Target, a nuclear transport factor 2 family protein from the Bacteroidota/Chlorobiota group: MQIDNLKIAQQYYEGWETSNKELLNVSPELKFTSPDGNFSGAKDFFDQCWQFSGVKFQNKIFLSGGENVCVKYNFPLPDGTAKPMVEWLTVKEGTITEIQVFYDKN

Starting nanobody (VHH): QVQLVESGGGLVQAGGSLRLSCAASRSTFRFLPIGWYRQAPGKQRELVADITVGGSTNYADSVKGRFTIARDNAKNTAYLQMNSLKPEDTAVYYCNALTLGPYFSELWGQGTQVTVSS

Backbone model:
Amino acid sequence: MQIDNLKIAQQYYEGWETSNKELLNVSPELKFTSPDGNFSGAKDFFDQCWQFSGVKFQNKIFLSGGENVCVKYNFPLPDGTAKPMVEWLTVKEGTITEIQVFYDKN
Amino acid sequence: QVQLVESGGGLVQAGGSLRLSCAASRSTFRFLPIGWYRQAPGKQRELVADITVGGSTNYADSVKGRFTIARDNAKNTAYLQMNSLKPEDTAVYYCNALTLGPYFSELWGQGTQVTVSS
């Protein structure tokens, strides 16, 4: 069966938006990095971040190639603005093994 | 800027009920995860309940089945319904929100006192 890395990434964001962890196909050893913090392992990642489940990632644009999927979106902030973000997902054997998040901290 | 103000605390007899409210100053409240924490004298602040942006709930074991957290985004308000209260529930209750951005930080209300007498 052919693995579709774009679909794996799309399901990851759907899981966040619908509060359904089963759609987040992440490695137990997930490496997550961002301008505001890093997490080692899926448990640490979910413990820190899952409270944001139900959020809507605005205007998602996906680009994929090989093991990589890059996603650009806008994230709504408490001050009424939306922050543009890029996430770089590494997908190996149908599982997301690394997520790097990029945004301007200012 | 979002500000959080708790209300609904007071003195109640064991077995009674109270409903706490956490009113937010802005409609961007709907983008924030919300939690209720409590701190009894001489103890560390502890999580009581939280509710995700999407409405999923989580409870401390000590309050499961007795407390219910809810949010009403149209009113920019979160609630903690506290039933079957025990003297052990006596504490200052704080509303908390998490924000994501240049600083991953917590927004806190000033707290409301709940006192449960025998």

The target site comprised a helical stretch around Gln48 to Phe52, strands bearing Phe32, Phe39, Phe75, Leu77 and Met85, and loops containing Asp36, Ser53 to Lys56, Pro78 and Tyr103. Numbering is sequential along each chain.

All structures and binding outcomes here came from a predictive model, and none was measured. The starting nanobody, which had no reliable pose, served as the first baseline, meaning the best design so far.

## Design 1

Gly54Phe + Tyr103Asn added a ring to the binder's CDR2 and removed one from CDR3. The pair was disfavored by the calculation, and no dependable pose emerged to explain why.

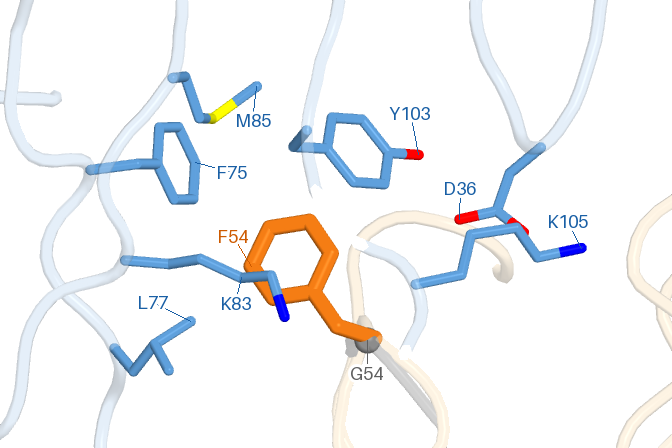
Gly54Phe is shown with target Phe75, Leu77 and Met85, with the old residue gray, the new one orange and the target's residues blue. Throughout, dashed lines are the polar contacts of just the one model drawn; some don't hold up in repeat predictions, and the text doesn't count them.

## Design 2

Leu98Ile + Phe104Trp altered branching at one CDR3 position and enlarged the ring at another. The calculation disfavored this design, and its placement remained uncertain.

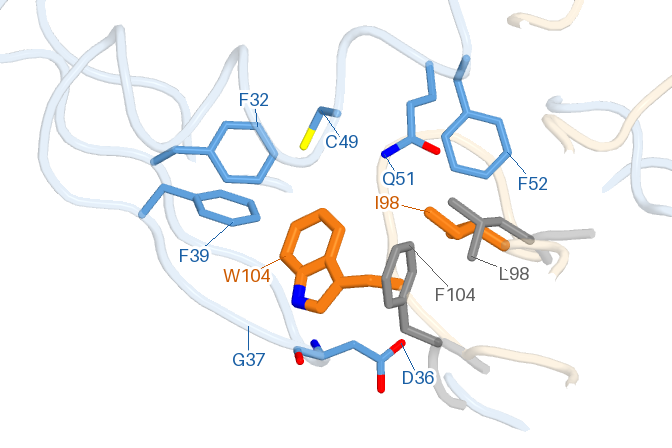
Leu98Ile + Phe104Trp is shown with target Phe39, Cys49 and Phe52.

## Design 3

Val53Ile + Phe104Ile put isoleucine into both CDR2 and CDR3. The result was disfavored, with no trustworthy contacts to interpret.

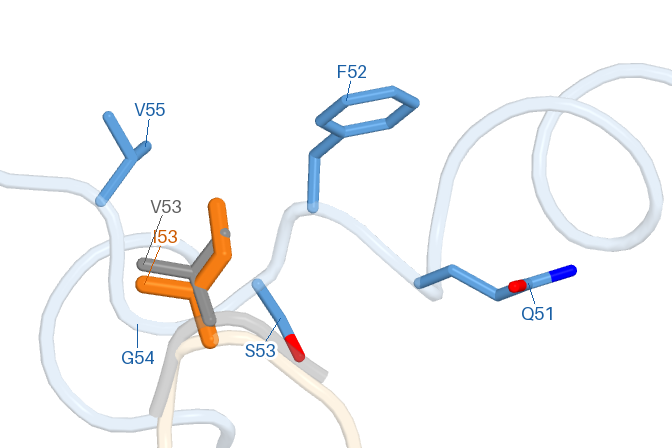
Val53Ile is shown with target Gln51 to Val55.

## Design 4

Leu98Tyr + Tyr103Phe introduced one phenol into CDR3 and stripped the hydroxyl from another. This combination was disfavored and left the pose unresolved.

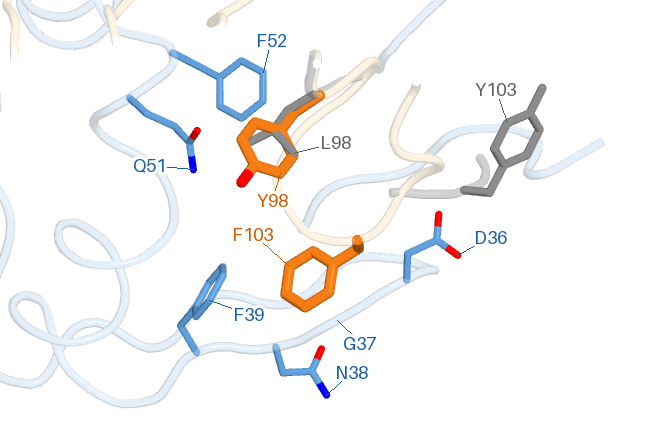
Leu98Tyr + Tyr103Phe is shown with target Asp36, Phe39 and Phe52.

## Design 5

Leu32Pro + Pro102Gly restricted the CDR1 backbone while loosening CDR3. The calculation disfavored the exchange, again without a settled pose.

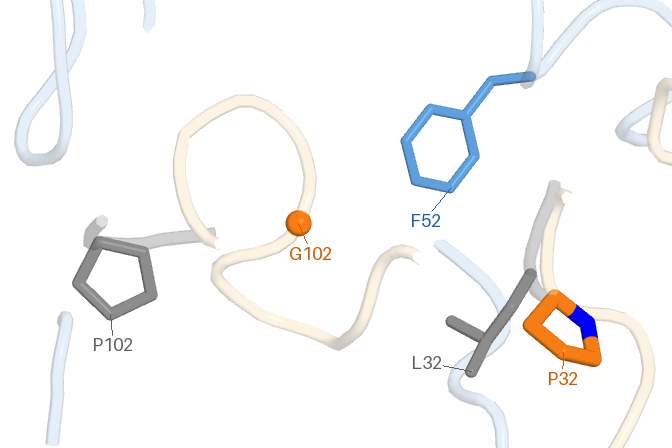
Leu32Pro + Pro102Gly is shown with target Phe52.

## Design 6

Phe31Leu + Val53Pro removed a CDR1 ring and a CDR2 backbone hydrogen-bond donor. It was disfavored against the starting sequence, still the baseline, and could not be placed reliably.

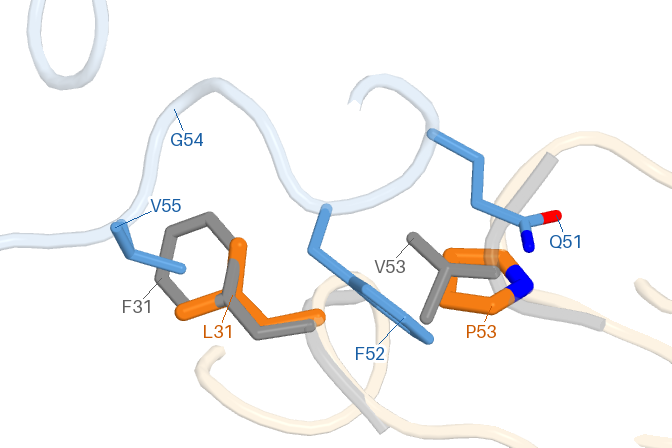
Phe31Leu + Val53Pro is shown with target Gln51, Phe52 and Val55.

## Design 7

Phe31Trp + Thr52His + Ser56Ile enlarged three side chains across CDR1 and CDR2, none with established contacts. The calculation strongly favored this design, which became the baseline.

A defined pose appeared. Binder Trp31 lay against target Val55, Lys56 and Pro76, and Ile56 met target Ser19. Binder His52 rested on target Trp50 and Gln51 and hydrogen-bonded to Ser53. The broad indole and polar imidazole plausibly suited this partly polar surface, although their contributions were not separated from each other or from Ile56.

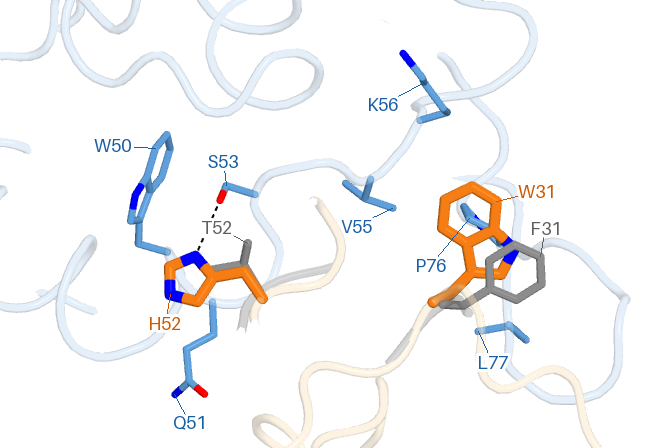
Phe31Trp + Thr52His is shown with target Trp50, Gln51, Ser53, Val55 and Pro76.

## Design 8

Pro33Glu + Pro102Ala replaced two binder prolines. Pro33 had sat against target Gln51 and Phe52, while Pro102 only grazed target Asp36. The design was strongly disfavored and lost its defined pose. Placing a carboxylate against an aromatic face may have been costly, as may loosening both loops.

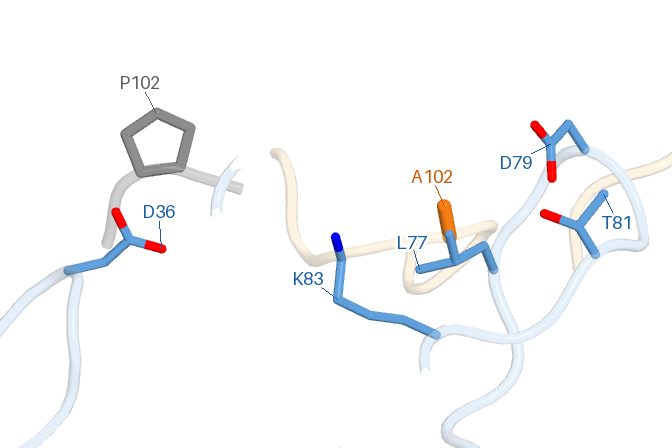
Pro102Ala is shown with target Asp36, Leu77 and Lys83.

## Design 9

Gly54Ala + Leu98Phe + Tyr103Met altered three contact residues. Binder Gly54 had shared a backbone hydrogen bond with target Ser53, Leu98 had touched target Gln51 and Phe52, and Tyr103 had covered target Asp36 and Gly37. The calculation strongly disfavored the set, and the pose became uncertain. Added bulk at binder positions 54 and 98 could have crowded the helix and adjoining loop.

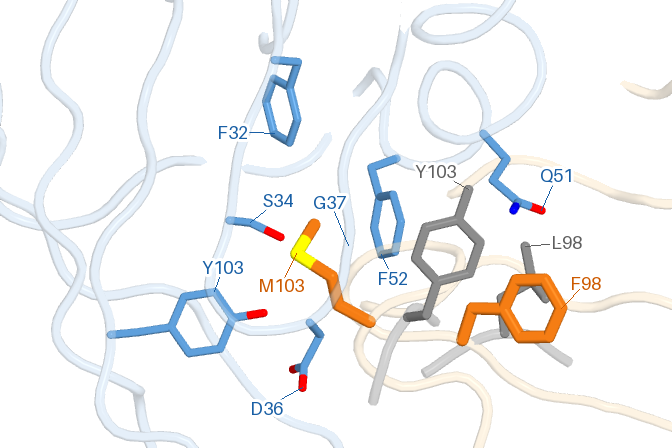
Leu98Phe + Tyr103Met is shown with target Asp36, Gly37, Gln51 and Phe52.

## Design 10

The changes were Ser27Gly + Pro33Phe + Phe104Ser. Binder Ser27 had contacted target Pro78, Pro33 had met target Gln51 and Phe52, and Phe104 had nestled against target Phe39, Cys49 and Phe52. This design was strongly disfavored, with no reliable pose. Crowding at position 33 or lost hydrophobic burial at 104 could account for that.

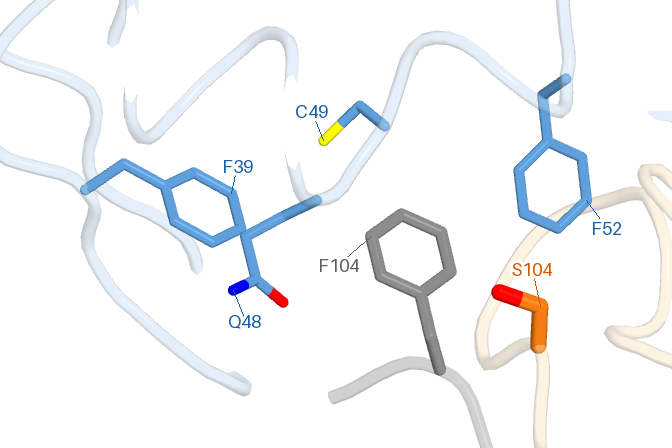
Phe104Ser is shown with target Phe39, Cys49 and Phe52.

## Design 11

Gly54Leu + Leu98Ala + Leu100Trp redistributed bulk across CDR2 and CDR3. Binder Gly54 had bonded to the target Ser53 backbone, Leu98 had touched target Gln51 and Phe52, and Leu100 had reached target Phe75, Leu77 and Met85. The calculation strongly disfavored it, and no dependable pose remained. Disruption along the helix and adjoining loop was possible, but so was a poor fit for tryptophan.

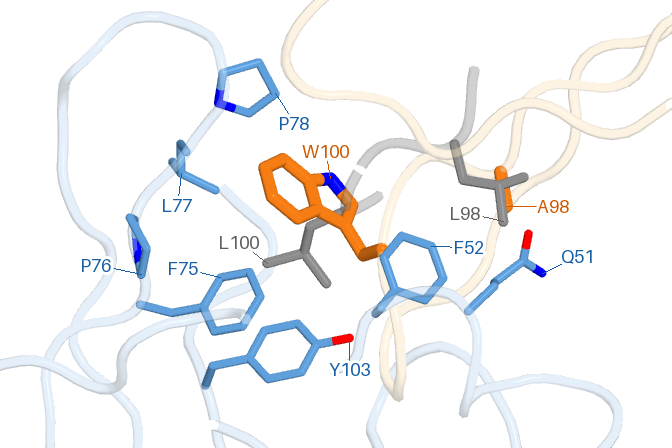
Leu98Ala + Leu100Trp is shown with target Gln51, Phe52, Phe75 and Leu77.

## Design 12

Thr28Tyr + Trp31Ala shifted aromatic bulk within CDR1, where Thr28 had touched target Pro78 and Trp31 had spanned target Val55, Lys56 and Pro76. The pair was strongly disfavored, and its placement was unclear. Losing the indole's packing was a likely cause, though the tyrosine may also have interfered.

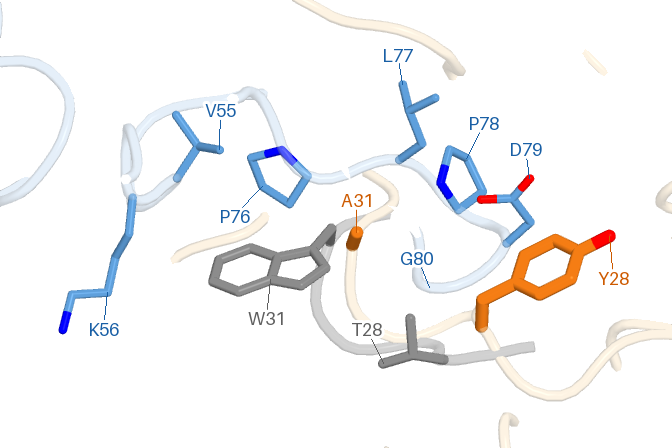
Thr28Tyr + Trp31Ala is shown with target Val55, Lys56, Pro76 and Pro78.

## Design 13

Gly101Arg + Tyr103Phe modified CDR3, where Gly101 had no persistent partner and Tyr103 lay on target Asp36 and Gly37. The calculation disfavored it, leaving Design 7 as the baseline.

Binder Phe103 contacted target Phe32, Ser34, Asp36 and Phe39, with a backbone hydrogen bond to Asp36. Binder Thr28 gained a hydrogen bond to the target Pro78 backbone. Arg101 found no steady partner, so its unpaired charge may have offset these gains, but the contacts alone did not explain the result.

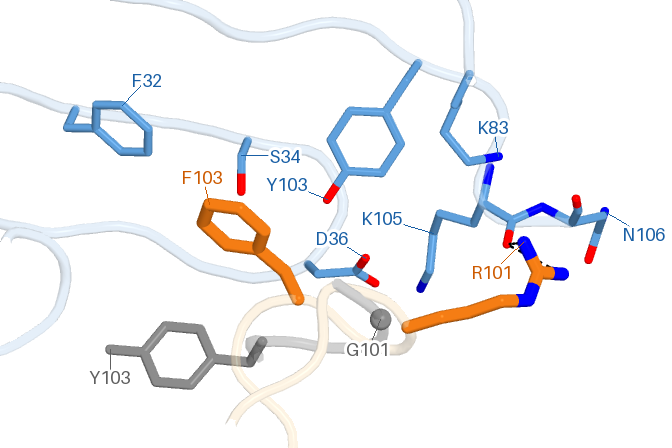
Gly101Arg + Tyr103Phe is shown with target Phe32, Ser34, Asp36 and Lys83.

## Design 14

Gly101Val + Tyr103Lys replaced the same unengaged glycine and the tyrosine on target Asp36 and Gly37. This pair was favored by the calculation and carried forward.

Binder Val101 packed against target Phe75, Leu77, Lys83, Met85 and Tyr103, whereas binder Lys103 only brushed target Asp36. Binder Leu100 gained target Phe52. The binder lost the Ser27 contact with target Pro78, the His52 hydrogen bond to target Ser53 and the Phe104 contact with target Cys49. Covering a largely hydrophobic patch probably outweighed those losses, although valine was not tested alone.

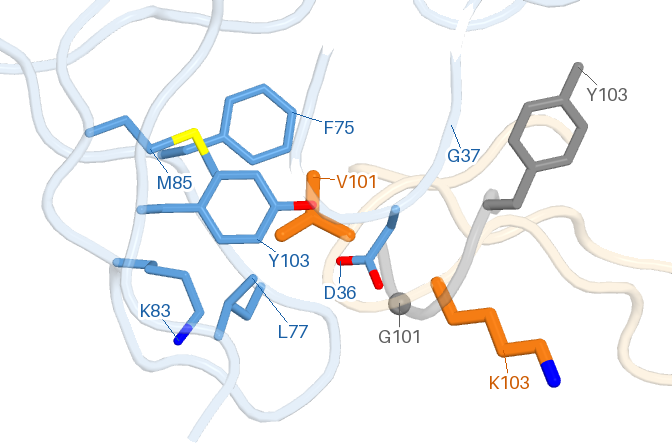
Gly101Val + Tyr103Lys is shown with target Asp36, Phe75, Leu77 and Met85.

## Design 15

The changes were Val53Ala + Leu98Tyr + Pro102Lys. Binder Val53 had shared a backbone hydrogen bond with target Gln51 and touched target Phe52, Gly54 and Val55. Leu98 had rested on target Phe52, and Pro102 had skimmed target Asp36 and Tyr103. The design was disfavored and set aside.

The pose shifted, and binder Ala53 retained only target Gly54. Tyr98 still met target Phe52, while Lys102 scarcely reached target Asp36. Binder Trp31, Pro33 and His52 lost their packing against target Val55, Gln51 and Trp50, respectively. New hydrogen bonds from His52 to target Gln51, and a Val2 contact with target Asp79, apparently did not compensate.

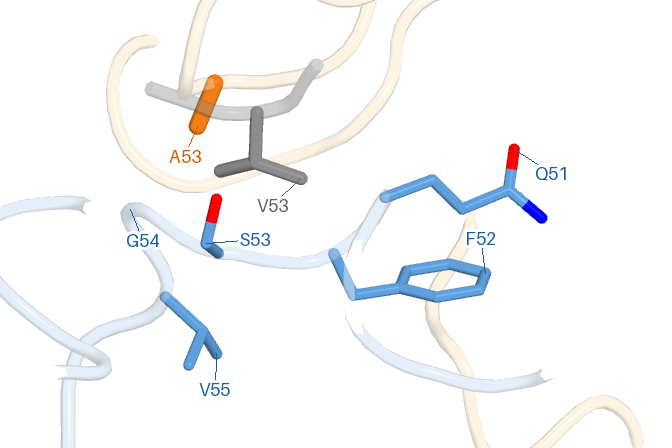
Val53Ala is shown with target Gln51 to Val55.

## Design 16

Leu100Phe + Pro102Phe placed rings on either side of binder Val101. Leu100 had touched target Phe52, and Pro102 had made only glancing contact with target Asp36 and Tyr103. The calculation strongly favored the pair, and both changes were kept.

Binder Phe100 lay against target Asp36, Leu77, Met85 and Tyr103, while Phe102 reached target Phe32, Ser34, Cys49, Met85, Val101 and Tyr103. Binder Val101 exchanged target Leu77, Lys83 and Met85 for Cys49. Binder Thr28 gained target Gly80, and Leu98 regained target Gln51. Together, the rings probably filled the hydrophobic space between strands and helix more completely.

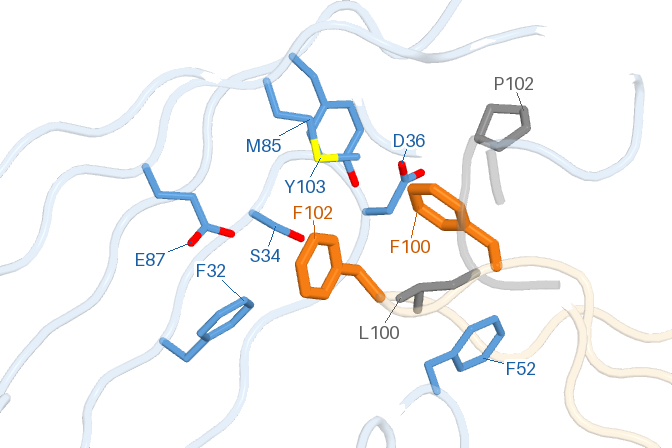
Leu100Phe + Pro102Phe is shown with target Phe32, Asp36, Met85 and Tyr103.

## Final design

Design 16 was the best overall, strongly favored over the start and with a confidently predicted interface. It carried Phe31Trp + Thr52His + Ser56Ile + Leu100Phe + Gly101Val + Pro102Phe + Tyr103Lys.

Final sequence: QVQLVESGGGLVQAGGSLRLSCAASRSTFRWLPIGWYRQAPGKQRELVADIHVGGITNYADSVKGRFTIARDNAKNTAYLQMNSLKPEDTAVYYCNALTFVFKFSELWGQGTQVTVSS

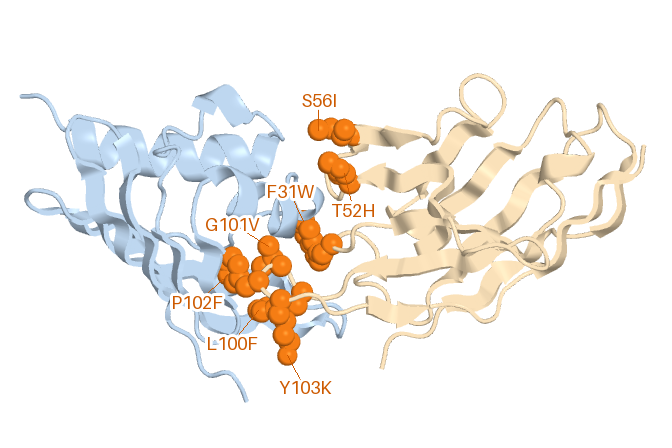
The final complex is shown with the target pale blue, the binder pale orange and side chains that differ from the start as orange spheres.

## What this target wants

The predictions favored a hydrophobic CDR3 segment, with aromatics at binder positions 100 and 102 flanking a compact valine, together covering target Phe32, Cys49, Phe75, Leu77, Met85 and Tyr103. Beside it, binder Lys103 formed a salt bridge with target Asp36 in the final model.

They also favored a close fit around target Trp50 to Lys56. On the binder, this involved a broad aromatic at 31, a polar ring at 52 and modest nonpolar side chains at Pro33, Val53 and Leu98, with backbone hydrogen bonds from Val53 and Gly54. Binder Ile56 and Thr28 extended the interface to target Ser19 and Pro78, respectively.

The calculation argued against shrinking binder Trp31, placing arginine at 101, or replacing Pro33, Val53, Gly54 or Leu98. Designs replacing binder Phe104 were also disfavored, although it was not among the final contacts. Because every design combined changes, these preferences remain inferences about individual positions.